Biochemist: The target is a helicase associated domain-containing protein from Nocardia, possibly just one domain of it: MYQWESGFSRLVAYVDQHGHACVPQSYIDESGFRLGVWVLTQRRRKIKGAISDEQVERLEGLPDWTWNAKQ

The starting binder is a nanobody, numbered sequentially along its chain: QVQLVESGGGSVQAGGSLRLSCVASGDTSRIFTMGWFRQAPGKEREGVAALMTYGDKTYYADSVKGRFTVSLDNAKNTVYLQMNSLKPEDTALYYCAAALRYPRNKLGSEYYKYWGQGTQVTVSA

Backbone model:
Amino acid sequence: MYQWESGFSRLVAYVDQHGHACVPQSYIDESGFRLGVWVLTQRRRKIKGAISDEQVERLEGLPDWTWNAKQ
Amino acid sequence: QVQLVESGGGSVQAGGSLRLSCVASGDTSRIFTMGWFRQAPGKEREGVAALMTYGDKTYYADSVKGRFTVSLDNAKNTVYLQMNSLKPEDTALYYCAAALRYPRNKLGSEYYKYWGQGTQVTVSA
Repeated sequence: MYQWESGFSRLVAYVDQHGHACVPQSYIDESGFRLGVWVLTQRRRKIKGAISDEQVERLEGLPDWTWNAKQ
Repeated sequence: QVQLVESGGGSVQAGGSLRLSCVASGDTSRIFTMGWFRQAPGKEREGVAALMTYGDKTYYADSVKGRFTVSLDNAKNTVYLQMNSLKPEDTALYYCAAALRYPRNKLGSEYYKYWGQGTQVTVSA
């Protein structure tokens, strides 16, 4: 559960740097964290119903966040 | 719903210090950013400082950089504004505000949905 917070904090840092939440699937941050994969995982969790309403709302609060990544 | 209550305002001579507090209650887990704003008589309200609740990043207006520090106590849902080296120009009504969505401009009041009542800071020469 707290590891979700770590990934979310890194996503917010990406948004601070890039202005949007459209993280390329292959993106790895400077620390070696695979943020693109983390984002994909959240989309999969949404499909499975394994993501909390709180986590959904927090992700949706980011600019250009989308559940529908066709790439 | 988020409720914000400021405290710690008062009168101080130039060069002095004050620490403002803002206690957040309600749906605080969804807050992206806590901000401090101020409005002096006859002037527009301006952003002073902001803190991201994720990642601990802080942002300051140029006029207060190096003098003011914003910080967060997660255990108490309280954000602080430490104001040092105060100047008469810092005299204003200071507001705490909360944004529930990522603010593209951290000091832009348009991104902040919830506001406190304000606490007066008066700095005499």

Where is the site?

Structural biologist: It spans the target's helical stretches from Phe8 to Asp16 and Glu54 to Gly61, plus loop residues Gly19 and Leu62 to Asp64. Every structure and outcome here is a computed prediction, with no assay behind it. The starting nanobody has no reliable placement on the target.

Biochemist: What do Arg101Leu and Tyr102Ile do in the nanobody's CDR3?

Structural biologist: Computed binding goes down. Both mutations trade hydrogen-bonding side chains for hydrocarbon, but with neither design reliably placed, contacts can't explain the result.

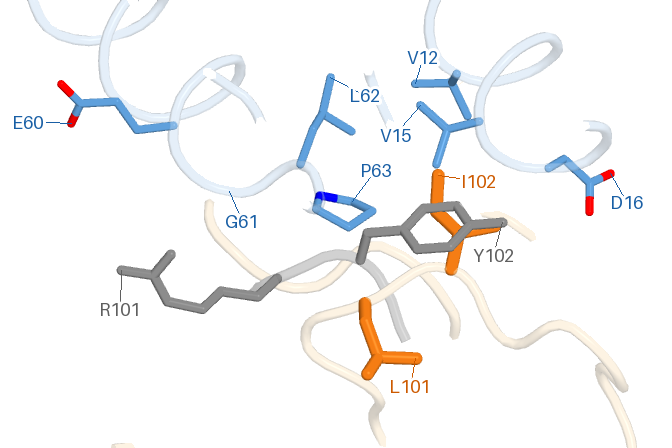
Arg101Leu and Tyr102Ile near target Asp16, Glu60 and Gly61, with old side chains gray, new ones orange and target residues blue. Dashes in these pictures mark polar contacts in a single prediction; some don't hold up in repeat predictions, and the text doesn't count them.

Biochemist: And Arg30Leu in CDR1 with Tyr54Pro in CDR2?

Structural biologist: This mutant is more likely to bind, by the model, and becomes the best design so far. A defined pose emerges, with Leu30 against target Glu57 and Arg58, and Pro54 on target Phe8 and Val12. Leucine may suit the hydrocarbon stems of those charged residues, and proline the nonpolar patch, though their contributions can't be separated.

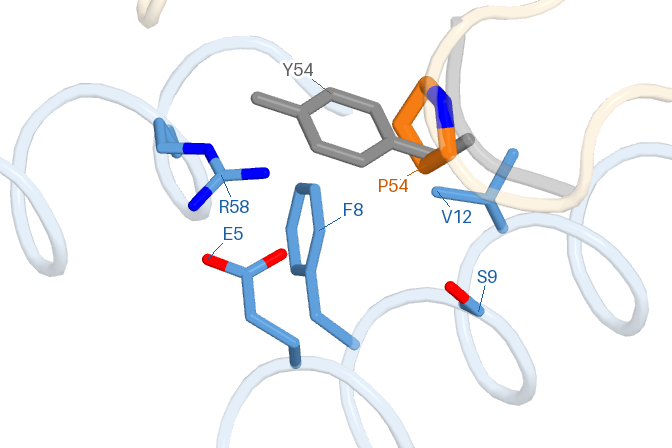
Tyr54Pro beside target Phe8, Ser9 and Val12.

Biochemist: What about Tyr59His in CDR2?

Structural biologist: Computed binding hardly moves, so Tyr59 stays. It hydrogen-bonds to target Asp16, whereas the shorter histidine makes no lasting contact. That bond seems dispensable.

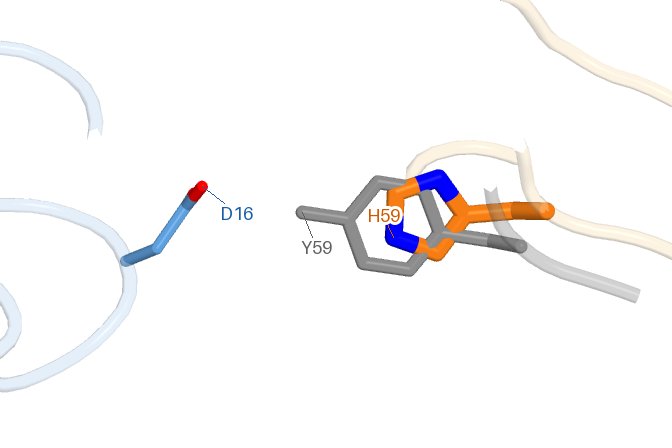
Tyr59His with target Asp16.

Biochemist: Ser29Tyr and Leu30Lys, both in CDR1?

Structural biologist: The mutant is about as likely to bind, by the model, and isn't kept. Ser29's hydrogen bond to target Glu54 gives way to tyrosine resting on Glu54 and hydrogen-bonding to Glu57. Lys30 replaces leucine's packing with a salt bridge to target Glu57. Gains and losses may cancel.

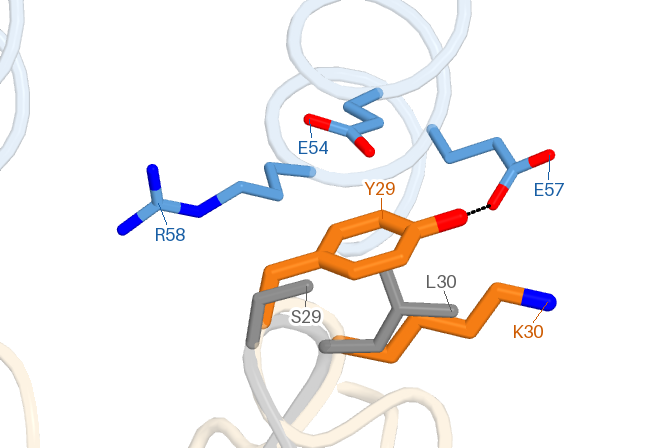
Ser29Tyr and Leu30Lys with target Glu54, Glu57 and Arg58.

Biochemist: How does Tyr59Arg fare with Arg101Asn in CDR3?

Structural biologist: Computed binding drops sharply, and the pose becomes uncertain. Besides Tyr59's bond to target Asp16, the mutations disturb Arg101, which hydrogen-bonds to the target's Glu60 backbone and lies on Gly61. Asparagine may be too short for that, but either mutation could be responsible.

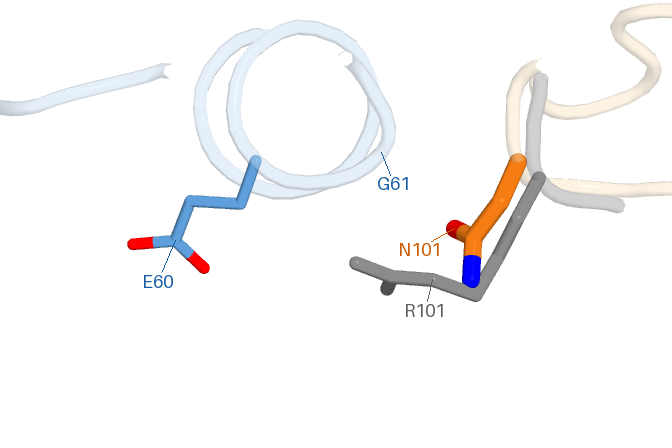
Arg101Asn near target Glu60 and Gly61.

Biochemist: Take Phe32Asn in CDR1 with Arg104Glu in CDR3.

Structural biologist: We expect a much weaker binder, with no dependable pose. Phe32 normally nestles against target Phe8, Gly61 and Leu62, while Arg104 hydrogen-bonds to the target's Gly19 backbone and touches Pro63. Asparagine offers less nonpolar surface and glutamate can't donate that bond, so both may contribute.

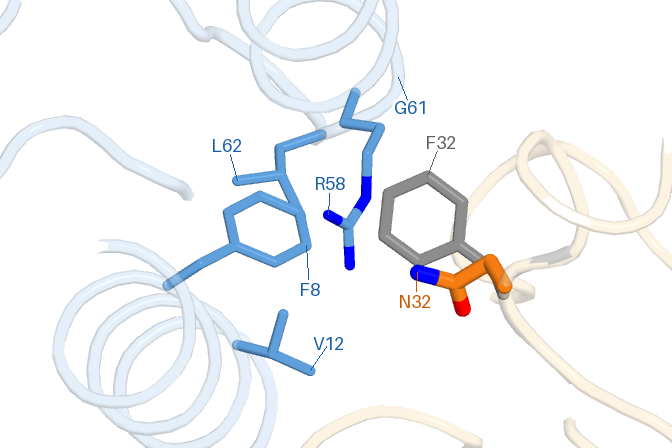
Phe32Asn, laid onto the earlier design's pose, near target Phe8, Gly61 and Leu62.

Biochemist: What does Met52Leu do in CDR2?

Structural biologist: It leaves computed binding essentially level and isn't adopted. Methionine only grazes target Val12; leucine sits against it, apparently without adding enough to matter.

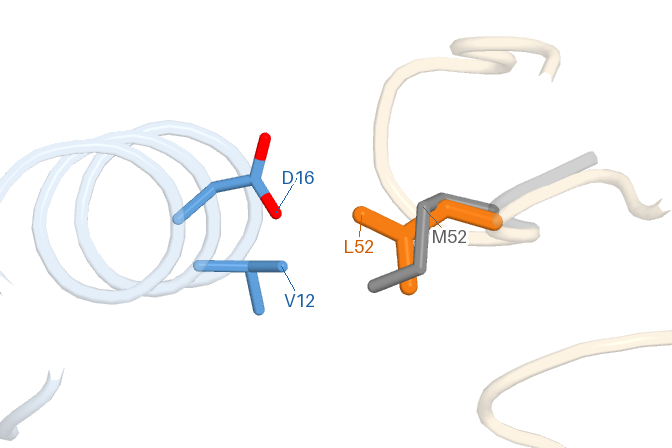
Met52Leu beside target Val12 and Asp16.

Biochemist: And Lys106Ser in CDR3?

Structural biologist: By the model, it is less likely to bind. Lys106 forms a salt bridge with target Asp16, which short, neutral serine can't replace. That may be why the mutant has no settled pose.

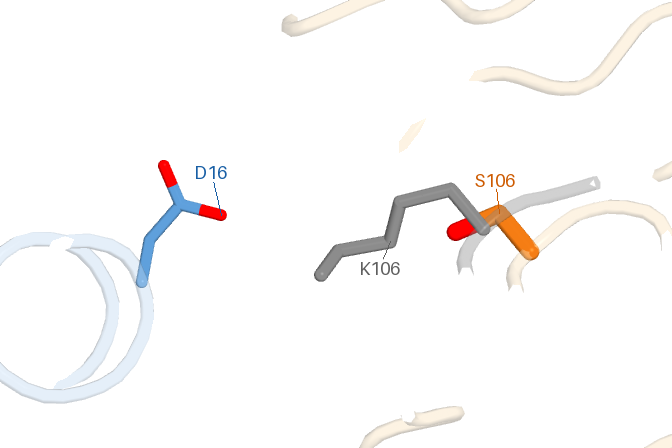
Lys106Ser with target Asp16.

Biochemist: What about Gly55Ile in CDR2?

Structural biologist: Computed binding rises substantially, making this the best design so far. Glycine merely brushes target Ser9, while isoleucine covers Val12, Ala13 and Asp16, probably burying helix surface that glycine leaves open. The binder's Met52 also settles onto target Val12, and Pro54 gains a backbone hydrogen bond to target Ser9.

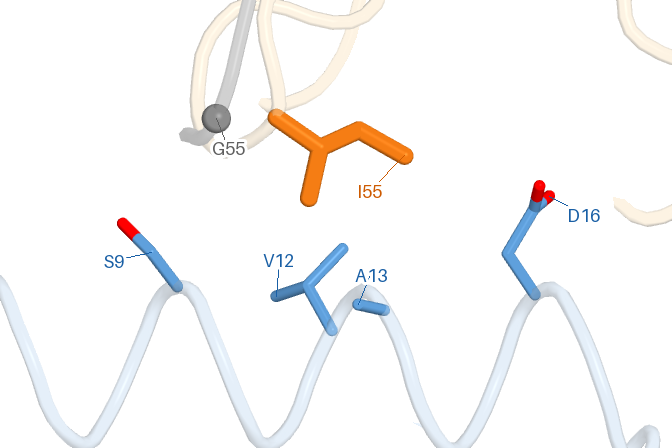
Gly55Ile with target Ser9, Val12, Ala13 and Asp16.

Biochemist: Phe32Arg, in CDR1?

Structural biologist: That is expected to be a weaker binder. The pose changes, and arginine forms a salt bridge with target Asp16 in place of phenylalanine's contacts with Phe8, Gly61 and Leu62. This nonpolar patch seems a poor home for a charge.

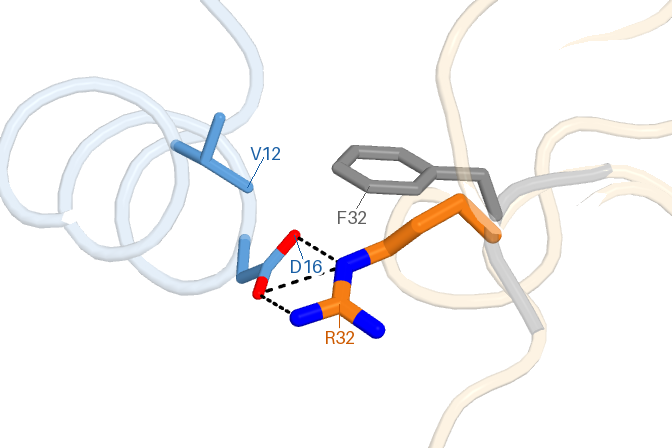
Phe32Arg near target Val12 and Asp16, with the old binder laid onto the new pose.

Biochemist: How about Leu30Asp in the same loop?

Structural biologist: The model makes it far less likely to bind. Leucine lies along target Glu54, Glu57 and Arg58; with aspartate, no clear pose remains. Repulsion from the two glutamates is plausible, especially as lysine is tolerated here alongside Tyr29.

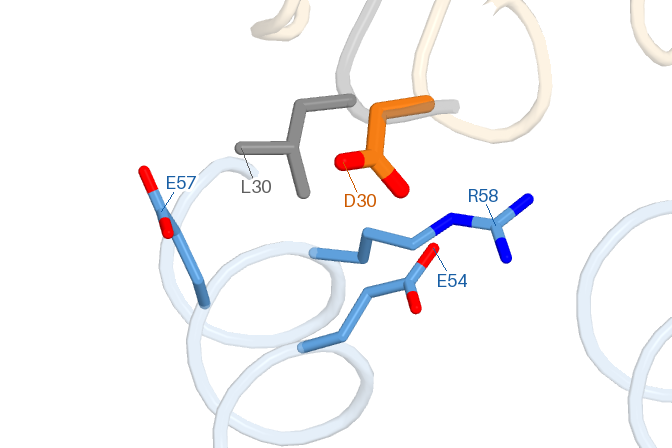
Leu30Asp with target Glu54, Glu57 and Arg58.

Biochemist: And Pro54Ile in CDR2?

Structural biologist: Computed binding is much the same, so proline stays. Isoleucine keeps the contacts with target Phe8 and Val12, and touches Ser9 without the backbone bond. The binder's Arg104 gains a salt bridge to target Asp64, while Met52 leaves target Val12. Either modest nonpolar residue seems to fit.

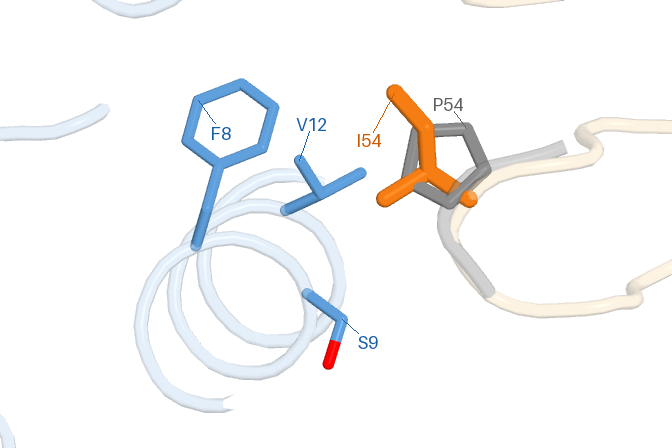
Pro54Ile with target Phe8, Ser9 and Val12.

Biochemist: What happens with Pro54Tyr and Ile55Ala together?

Structural biologist: A much weaker binder is expected. Tyrosine still meets target Phe8 and Val12 and hydrogen-bonds to Arg58, but alanine loses isoleucine's hold on the helix. The binder's Ser29 loses a backbone bond to target Arg58, and Met52 comes off target Val12. Shrinking position 55 probably hurts, given the glycine result, though tyrosine may too.

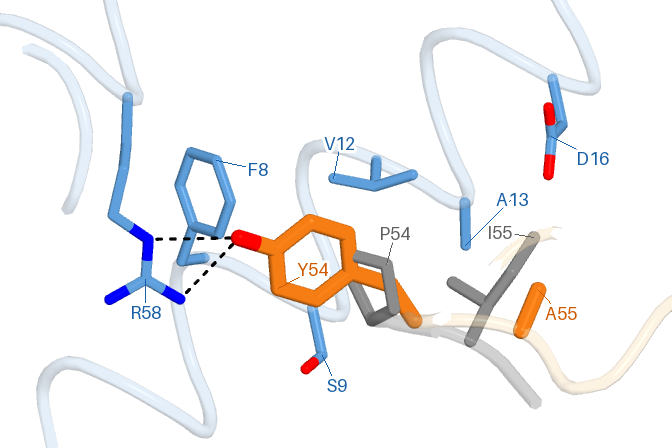
Pro54Tyr and Ile55Ala near target Phe8, Val12, Ala13 and Arg58.

Biochemist: Lys106Arg in CDR3?

Structural biologist: Down goes computed binding, although the salt bridge to target Asp16 survives. The binder's Phe32 shifts from target Gly61 toward Val12, Ser29 loses its bond to target Arg58, and Met52 slips off target Val12. Arginine's bulkier tip may nudge the interface out of alignment.

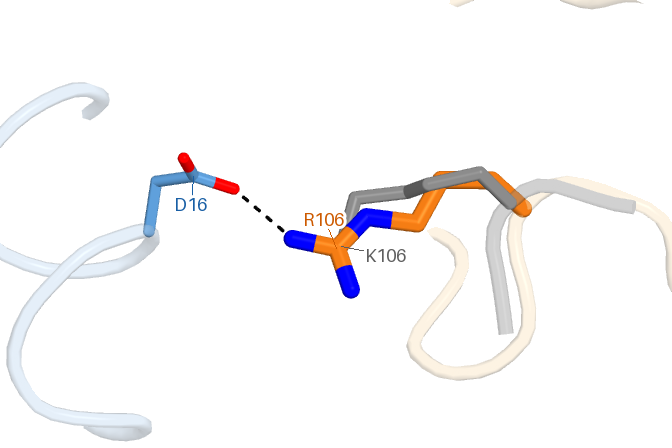
Lys106Arg with target Asp16.

Biochemist: And Pro54Ala with Ile55Phe in CDR2?

Structural biologist: This pair is less likely to bind, by the model. Alanine keeps the target's Ser9 and Val12 contacts but misses Phe8. Phenylalanine covers the same residues as isoleucine, yet the binder's Met52 loses target Val12. Either the smaller residue or the bigger ring could spoil the fit.

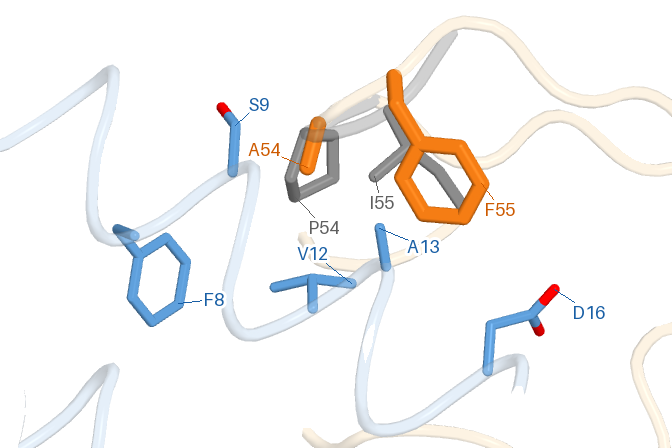
Pro54Ala and Ile55Phe with target Phe8, Val12, Ala13 and Asp16.

Biochemist: What about Pro54His with Tyr102His in CDR3?

Structural biologist: Computed binding falls steeply, leaving no trustworthy pose. Tyr102 ordinarily touches target Val15, Asp16, Leu62 and Pro63, hydrogen-bonds to Asp16 and pairs backbones with Gly61. Histidine is smaller and more polar, perhaps suiting neither that spot nor Pro54's nonpolar patch, but the blame can't be divided.

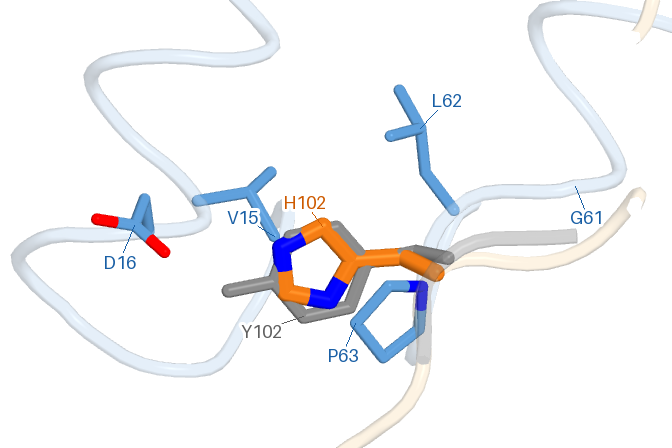
Tyr102His near target Val15, Asp16, Leu62 and Pro63.

Biochemist: And Met52Leu, now with Ile55 present?

Structural biologist: Computed binding goes up, and this becomes the best design so far. Methionine touches target Val12 alone; leucine reaches Asp16 too, and the binder's Ile55 extends to target Ser9. Since this mutation is neutral with Gly55, the two branched side chains probably support each other's packing.

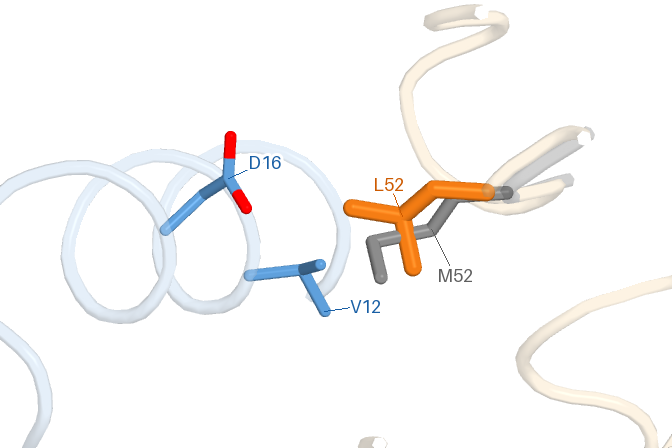
Met52Leu with target Val12 and Asp16.

Biochemist: Which design is best overall?

Structural biologist: That one, carrying Arg30Leu, Met52Leu, Tyr54Pro and Gly55Ile. It has a confidently modelled interface and is expected to be a far stronger binder than the start: QVQLVESGGGSVQAGGSLRLSCVASGDTSLIFTMGWFRQAPGKEREGVAALLTPIDKTYYADSVKGRFTVSLDNAKNTVYLQMNSLKPEDTALYYCAAALRYPRNKLGSEYYKYWGQGTQVTVSA

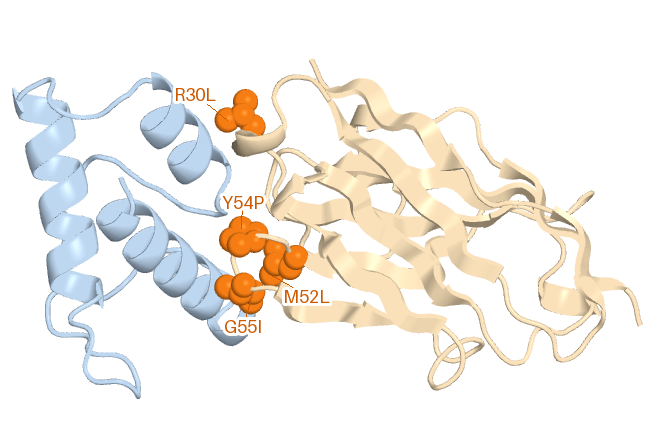
The final complex, with the target pale blue, the binder pale orange and the mutated side chains as orange spheres.

Biochemist: So what does this target want?

Structural biologist: The predictions favor nonpolar cover for the target helix around Phe8, Val12 and Ala13, from binder Leu52, Pro54 or Ile54, and especially Ile55. Binder Phe32 and Tyr102 supply aromatic packing near target Leu62, and Leu30 lies against target Glu57 and Arg58. Target Asp16 gathers polar partners: binder Lys57, Tyr59, Tyr102 and Lys106, of which Tyr59 seems replaceable. Binder Arg101 and Arg104 reach the target backbone, though neither is tested alone.

The predictions argue against an acid at binder position 30, arginine at 32, a tiny residue at 55, and serine or even arginine in place of Lys106.